# A nanobody against a Mucoraceae ribosomal protein/NADH dehydrogenase domain

Target sequence: MSAFKSQLKGLKELRLQFCQTSPSSSGLRDFVAKNYVDIKKVNPELPILVREASGVEARAFARFDKGIERKVSLNNASAQDIENALAQLVKSA

Starting nanobody (VHH) sequence: EVQLVESGGGLVQPGGSLTLSCAASGFDYFIDIMAWYRQAPGKKRELVAGITYVGGTNYADSVKGRFTISRDNAKNSVYLQMNSLRAEDTAVYYCAATDDFDAEDEDDYEYWGQGTLVTVSS

Modelled complex:
Amino acid sequence: MSAFKSQLKGLKELRLQFCQTSPSSSGLRDFVAKNYVDIKKVNPELPILVREASGVEARAFARFDKGIERKVSLNNASAQDIENALAQLVKSA
Amino acid sequence: EVQLVESGGGLVQPGGSLTLSCAASGFDYFIDIMAWYRQAPGKKRELVAGITYVGGTNYADSVKGRFTISRDNAKNSVYLQMNSLRAEDTAVYYCAATDDFDAEDEDDYEYWGQGTLVTVSS
Repeated sequence: MSAFKSQLKGLKELRLQFCQTSPSSSGLRDFVAKNYVDIKKVNPELPILVREASGVEARAFARFDKGIERKVSLNNASAQDIENALAQLVKSA
Repeated sequence: EVQLVESGGGLVQPGGSLTLSCAASGFDYFIDIMAWYRQAPGKKRELVAGITYVGGTNYADSVKGRFTISRDNAKNSVYLQMNSLRAEDTAVYYCAATDDFDAEDEDDYEYWGQGTLVTVSS
């Protein structure tokens, strides 16, 4: 099940970057459309920055305590692969 | 510290097959980009195939249709299935990894294995 149904301890910021129209970003677009509200309900103080721009590749960045940042390429991935990768990205170090 | 350990190299006849494996250990989370490079004697090291955490692949033109890269994220392992091997595939094959999804050449890869020799000879 989704790691996003509980509070995400240690996570200070989640940034999601994708193209608003490209097929290569469709998995991440769909993930955001379906899950953003529920994630914010459980994590009301977590900044979740959604950055849409023409021509950009689908990418995610997670920032944690002590300056730790993780990132992952999400281009051309299914919605399920996106969910799995983001679950791993947001786990505490 | 992150370690990459290759295995599966050896001597094989033209037209034969080999599977290379690379096991990654020592990291706190996952590694996004993993790749196979190779270096023949007297030549520059060249990309053979790359794969992202979510399964996106790319291949050098010289190996397209003959080689398949795959990964098992649960085992932190990447594989190279090499079919229809030719004499020009003879090289030391290196596993490499990086979190830099803008990586374009070998200098952008942070972690390297020690290599496994593949010799294709009749």

The target was a ribosomal protein/NADH dehydrogenase domain-containing protein from Mucoraceae. Every structure and binding effect described here was predicted by computation, not measured. Numbering is sequential along each chain and follows no antibody scheme.

The site on the target comprised a strand running from Arg70 to Ser73, a loop from Leu74 to Ala77, a helix bearing Ala85, Gln88 and Leu89, and a second strand carrying Arg59. All three of the nanobody's complementarity-determining regions (CDRs) met it. In CDR1, Tyr29 lay against target Arg70, and Phe30 spanned target Val72, Gln88 and Leu89. Asp32 touched target Val72 and formed a hydrogen bond with the backbone of Ser73. In CDR2, Tyr53 rested on target Ala85, and Val54 on target Leu74 and Ala77. In CDR3, Phe101 covered target Arg59, Phe61, Lys71, Val72 and Ser73, while Asp102 formed a salt bridge with that same arginine.

In each round, a script mutated the parent sequence, meaning the best nanobody so far. All mutations refer to the binder.

## The central strand and its flanking helix and loop

Round 1 combined Phe30→Ile, Asp32→Arg and Val54→Tyr. Under these mutations, the predicted interface became far weaker. The variant could not be placed reliably on the target, so its contacts were unknown. An arginine at position 32 may have been unwelcome near the strand's basic residues, and a tyrosine may have crowded the target loop where valine had fitted, but neither effect was isolated.

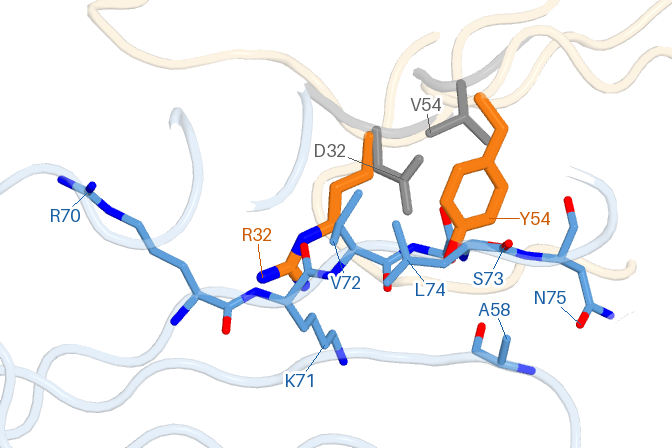
Val54→Tyr and Asp32→Arg laid onto the parent's pose near target Arg70 to Asn75, with old side chains in gray, new ones in orange and target residues in blue. These views use one predicted model apiece and draw its polar contacts as dashes; the text counts only contacts that most of the models share.

Round 2 brought together Phe30→Ile, Asp32→Glu and Tyr53→Phe. This variant was predicted to associate about as readily as the parent sequence, which was retained. Ile30 held target Val72 and Leu89 but gave up Gln88, while Phe53 reached beyond target Ala85 to Val72 and Gln88. Glu32 preserved the hydrogen bond to target Ser73 and shifted its packing there from Val72. Gains and losses may have balanced, with each position keeping its broad chemical character.

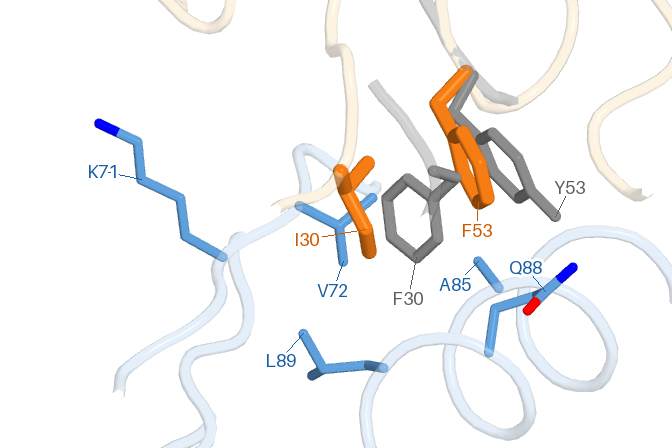
Phe30→Ile and Tyr53→Phe beside target Val72, Ala85, Gln88 and Leu89.

Round 3 set Tyr29→His, Phe30→His and Val54→Ile against the parent sequence, and the predicted advantage lay heavily with the parent. No dependable model of the complex emerged. Phe30 had covered a largely nonpolar patch between the target's strand and helix, which a more polar imidazole would probably suit less well, although the other two mutations could have contributed.

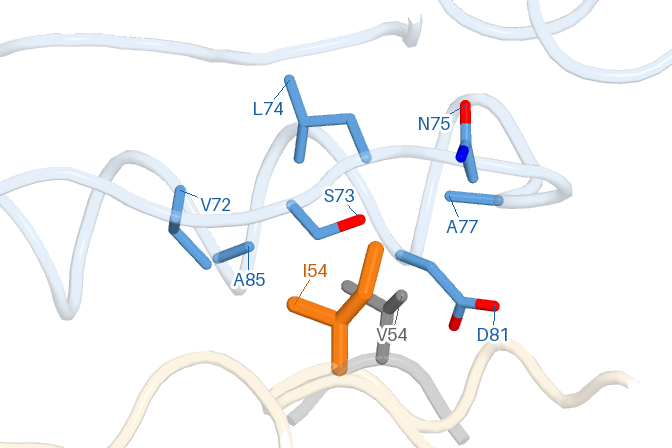
Val54→Ile near target Leu74, Ala77 and Asp81.

Round 4 introduced Tyr29→Gln, Val54→His and Phe101→Val. The modelled interaction lost a great deal of strength against the parent sequence, and its geometry was uncertain. Each CDR had surrendered a packing residue. Valine was probably too short to cover the target surface from Arg59 to Ser73 as Phe101 had, but its share of the loss could not be separated out.

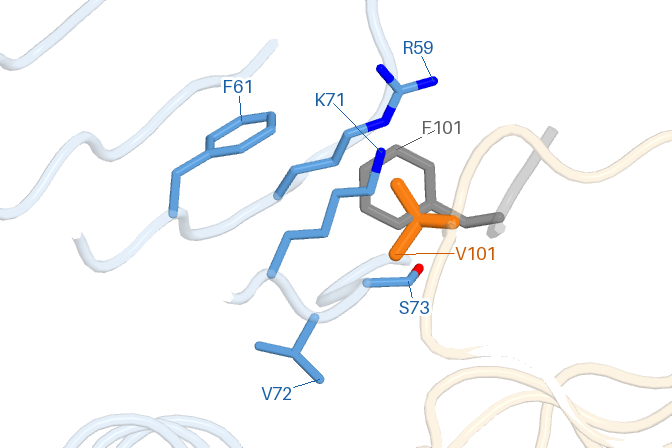
Phe101→Val with target Arg59, Phe61 and Lys71 to Ser73.

Round 5 paired Phe30→His with Tyr53→Phe. In comparison to the parent sequence, this binder showed a large loss of predicted affinity, with no trustworthy bound arrangement. Because Phe53 had been tolerated in round 2, albeit in different company, suspicion fell on His30. The likely inference was that target Val72 and Leu89 needed a nonpolar partner.

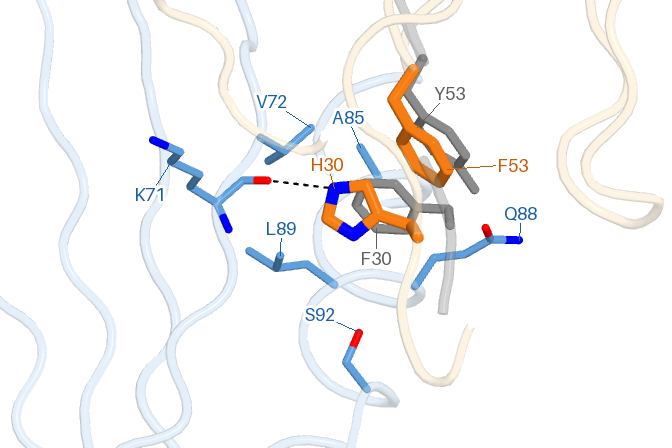
Phe30→His and Tyr53→Phe facing target Val72, Ala85, Gln88 and Leu89.

## Around target Arg59 and Arg70

Round 6 applied Gly56→Asn and Phe101→Leu to what was still the starting sequence. Under this pair, the predicted interface became stronger, and both mutations were carried forward. Gly56 had made no lasting contact, whereas Asn56 grazed target Asn75 and Asn76. Leu101 let go of target Phe61 but stayed against Arg59, Lys71, Val72 and Ser73, and its backbone formed a hydrogen bond to Arg59. Leucine may have let CDR3 settle more comfortably while remaining hydrophobic, though either mutation could have supplied the gain.

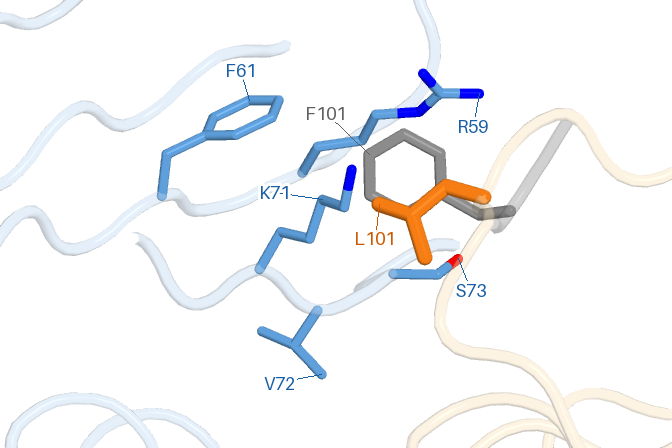
Phe101→Leu beside target Arg59, Phe61 and Lys71 to Ser73.

Round 7 made the single mutation Leu101→Glu. The variant was predicted to associate far less readily than the new parent sequence, and it found no convincing position on the target. An acid might have seemed a natural partner for target Arg59 and Lys71. Those side chains have long hydrocarbon stems, however, and together with Val72 they apparently offered a surface better served by nonpolar packing. Burying a carboxylate there would also have meant stripping away its water.

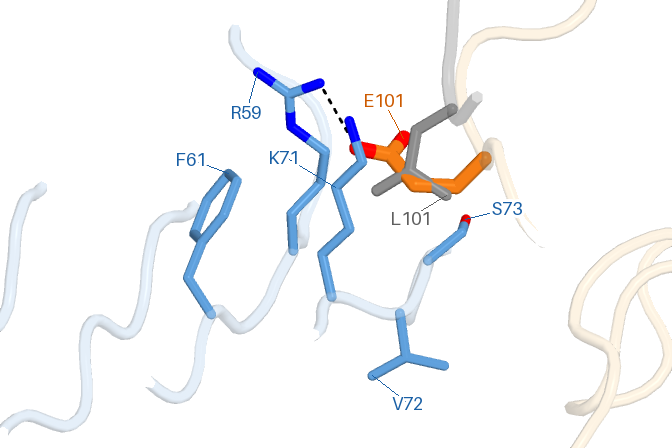
Leu101→Glu among target Arg59, Lys71 and Val72.

Round 8 matched Tyr29→Arg against the parent sequence, and predicted binding was roughly a tie, so the parent stood. Tyrosine had leaned on target Arg70, but Arg29 found no stable partner, perhaps because like charges kept apart. Elsewhere, binder Asn56 gained a hydrogen bond to the backbone of target Asn75. Either the tyrosine contact was worth little, or the new bond made up for it.

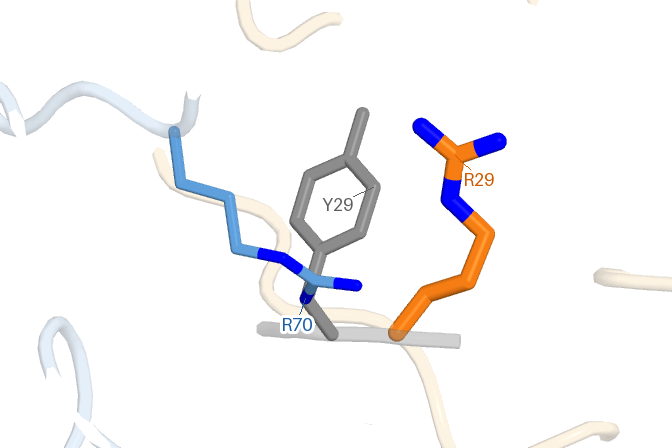
Tyr29→Arg next to target Arg70.

Round 9 combined Tyr29→Ala, Phe30→Ser and Asn56→Tyr. The computed interaction lost much of the parent's strength, and no reliable contacts could be assigned. Since position 29 had just given up its ring without evident cost, the small, polar Ser30 opposite target Val72 and Leu89 was a likelier cause. The bulky Tyr56 near the target loop remained another possibility.

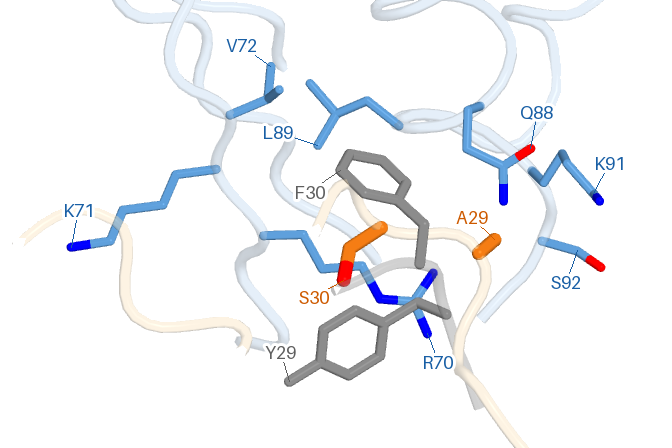
Phe30→Ser and Tyr29→Ala with target Arg70, Val72, Gln88 and Leu89.

Round 10 paired Asn56→Thr with Asp102→Ser. Compared with the parent sequence, the binder showed a steep fall in predicted affinity, and its placement was unresolved. Asn56 had only brushed the target loop, whereas Asp102 had supplied the salt bridge to target Arg59. Removing that charge was the more plausible explanation, although it was not tested alone.

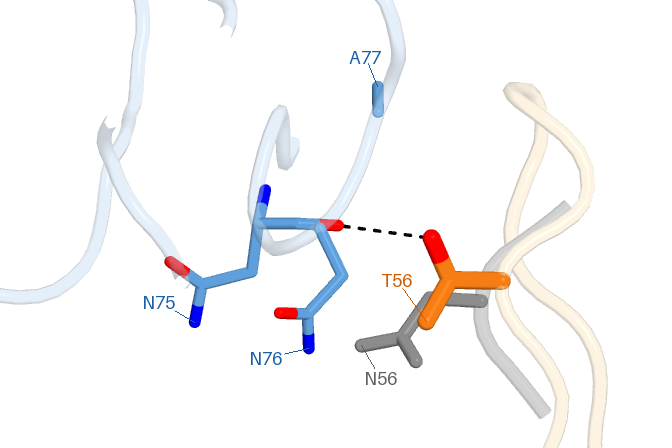
Asn56→Thr beside target Asn75, Asn76 and Ala77.

## The nonpolar patch and its margins

Round 11 changed three consecutive residues with Asp28→Arg, Tyr29→Leu and Phe30→Leu. Under these mutations, the modelled interface grew stronger, and all three entered the parent sequence. Arg28, like the aspartate before it, had no persistent contact. Leu29 took over the packing against target Arg70, and Leu30 that against target Val72, Gln88 and Leu89. Elsewhere, binder Asp32 gained packing with target Ser73 as Leu101 lost it, and binder Asn56 formed a hydrogen bond to the backbone of target Asn75. These shifts suggested a slight reseating of the nanobody, for which no single mutation could be credited.

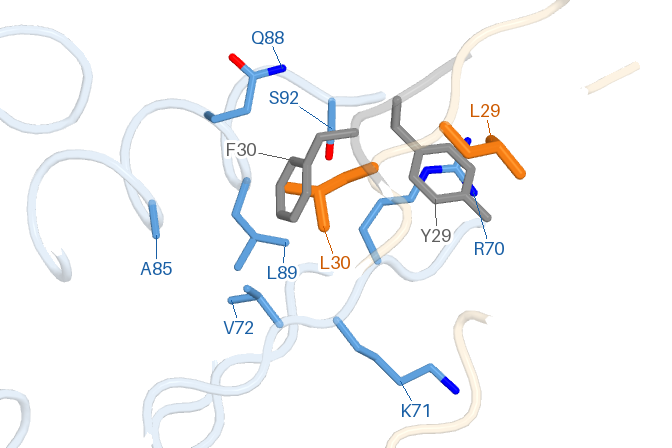
Phe30→Leu and Tyr29→Leu against target Arg70, Val72, Gln88 and Leu89.

Round 12 tested Asp99→Leu alone. The variant was expected to associate much less readily than the parent sequence, and it yielded no credible complex. Asp99 had made only glancing contact with target Lys71, so the contacts did not explain a loss this large. The aspartate may have helped shape CDR3 or offered a longer-range attraction to the basic strand.

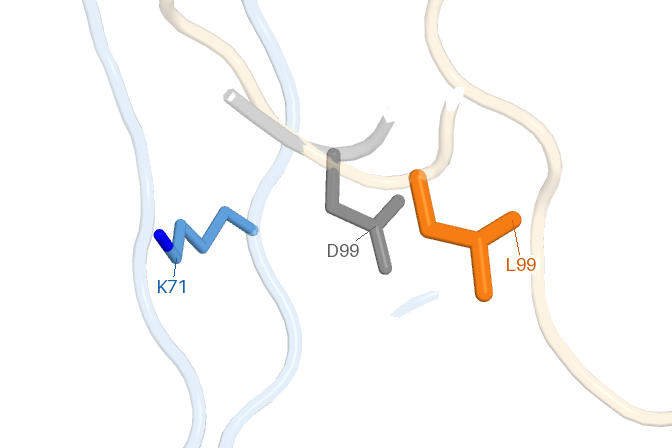
Asp99→Leu near target Lys71.

Round 13 weighed Leu29→Ala and Asn56→Lys against the parent sequence, and the predicted advantage went to the parent by a wide margin. Ala29 touched target Ser92 instead of Arg70. Lys56 lay against target Asn76 and bonded to its backbone, replacing the bond to Asn75. Meanwhile, binder Val54 left target Leu74 and met Asp81. The new contacts were apparently poor substitutes, particularly where valine exchanged a hydrophobic neighbour for a charged one.

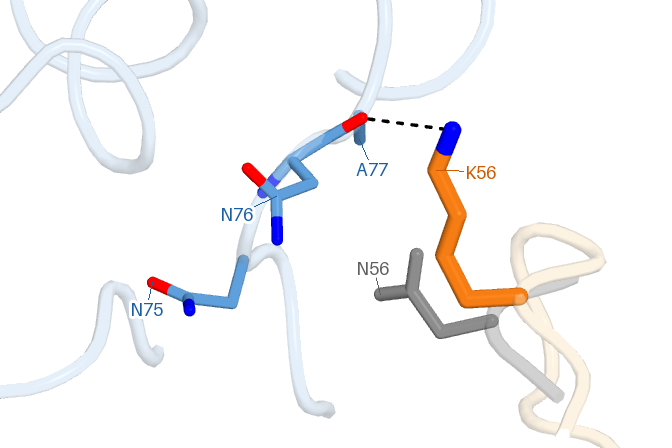
Asn56→Lys alongside target Asn75, Asn76 and Ala77.

Round 14 introduced Leu30→Thr, Asp32→His and Leu101→His. The predicted interaction weakened sharply against the parent sequence, leaving no well-defined binding mode. All three original residues had touched target Val72. Making both leucines more polar probably undermined the packing around it, and histidine may also have disturbed the hydrogen bond to target Ser73.

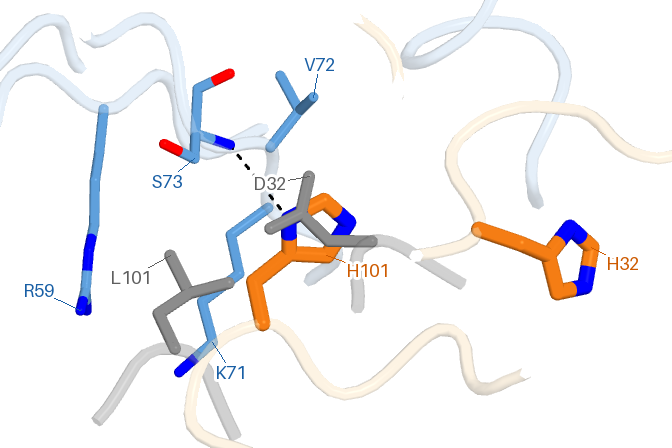
Leu101→His and Asp32→His with target Arg59, Lys71, Val72 and Ser73.

Round 15 combined Leu30→Ile, Leu101→Asn and Asp102→Asn. Relative to the parent sequence, this binder showed a large loss of computed affinity and could not be positioned with confidence. Ile30 had been tolerated in round 2, which pointed tentatively to CDR3. There, two neutral amides replaced the hydrophobic side chain and the negative charge that had together engaged target Arg59.

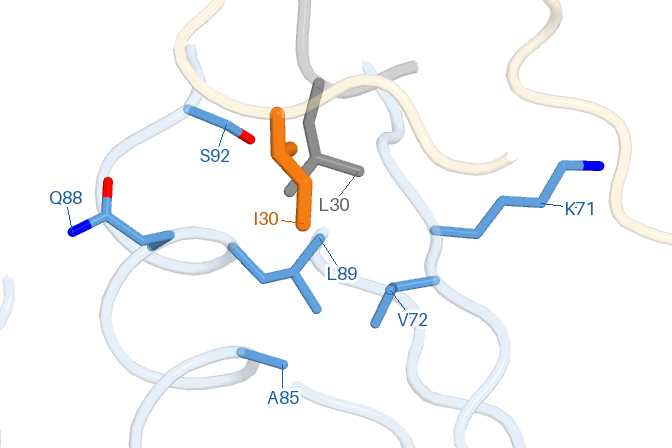
Leu30→Ile facing target Val72, Gln88 and Leu89.

## The two ends of the helix

Round 16 made the single mutation Leu29→Phe. With it, the predicted interface became stronger, and the variant became the parent sequence. Phe29 kept the contact with target Arg70 and also reached Ser92, just beyond the helix. The gain belonged to this mutation alone. A flat ring can lie along an arginine side chain, and this one was apparently broad enough to span two residues that Leu29 and Ala29 had only touched separately.

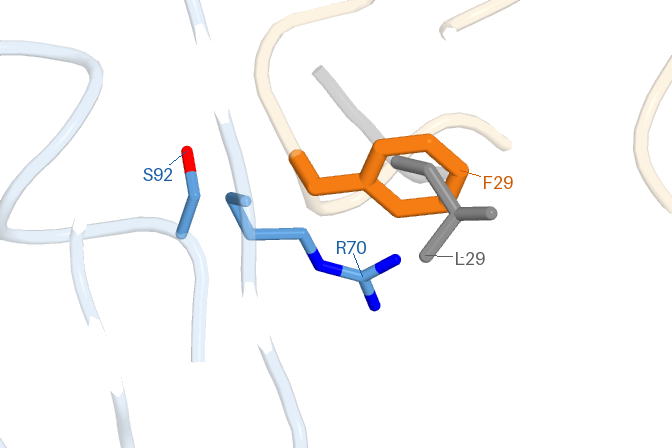
Leu29→Phe with target Arg70 and Ser92.

Round 17 paired Phe29→Tyr with Asp32→Glu. The variant was predicted to associate far less readily than the parent sequence. Tyr29 retained target Arg70 but not Ser92, and a hydrogen bond from the backbone of binder Leu30 to that serine also disappeared. Glu32 still touched target Val72 but lost both its packing and its hydrogen bond with Ser73, which binder Leu101 now touched again. Glu32 had kept that bond in round 2, so its effect seemed to depend on its neighbours. An added hydroxyl and an added methylene may together have displaced CDR1.

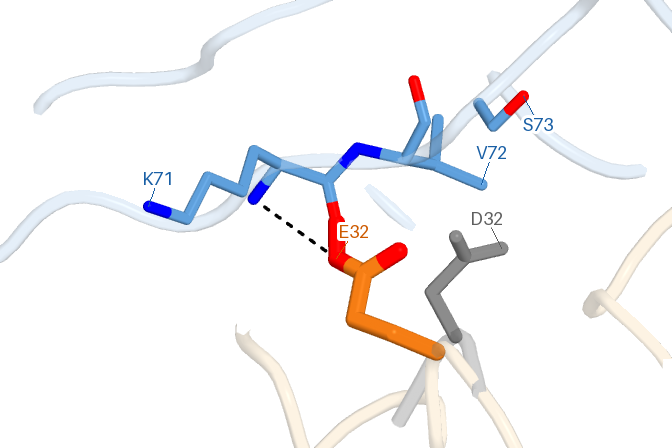
Asp32→Glu beside target Lys71, Val72 and Ser73.

Round 18 set Val54→Ile and Asp102→Glu against the parent sequence, and the advantage in predicted binding went to the parent. Ile54 kept target Leu74 and Ala77 and added Asp81, while Glu102 preserved the salt bridge to target Arg59. No lost contact accounted for the result. Extra hydrocarbon beside a carboxylate, or a more flexible salt bridge, might have carried a cost.

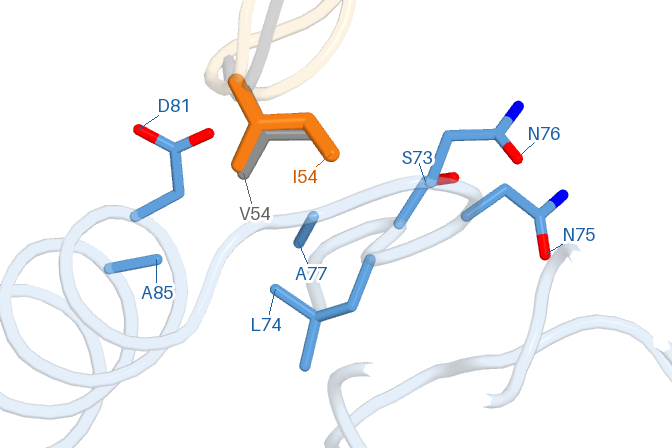
Val54→Ile among target Leu74, Ala77 and Asp81.

## The interface as a whole

The best design overall came from round 16, and its predicted binding was far better than that of the starting nanobody. It differed from the start by Asp28→Arg, Tyr29→Phe, Phe30→Leu, Gly56→Asn and Phe101→Leu, and its interface was modelled with confidence.

Final nanobody sequence: EVQLVESGGGLVQPGGSLTLSCAASGFRFLIDIMAWYRQAPGKKRELVAGITYVGNTNYADSVKGRFTISRDNAKNSVYLQMNSLRAEDTAVYYCAATDDLDAEDEDDYEYWGQGTLVTVSS

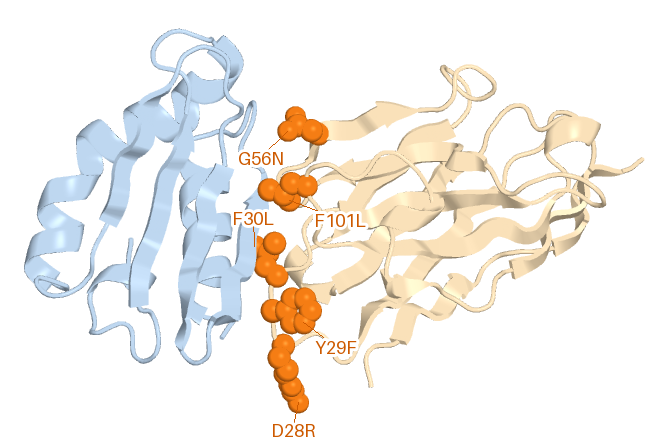
The whole final complex, with the target in pale blue, the binder in pale orange and the side chains that differ from the start as orange spheres.

The predictions favored a binder that surrounded target Val72 with nonpolar side chains: Leu30 and the aromatic Tyr53 on the helix side, and Leu101 on the side of target Arg59 and Lys71. At the margins, they favored Phe29 spanning target Arg70 and Ser92, and the compact Val54 against target Leu74 and Ala77. The preferred polar residues were short. Binder Asp32 and Asn56 bonded to the target backbone at Ser73 and Asn75, Asp102 paired with target Arg59, and Asp99 mattered despite its slight contact.

The clearest things to avoid, each shown by a single mutation, were glutamate at binder position 101 and leucine at position 99. Combined mutations argued less directly against polar residues at positions 30 and 101, large residues at 54 and 56, and removal of the charge at 102. Even conservative enlargements could lower predicted binding, so the predictions favored close fit over added bulk.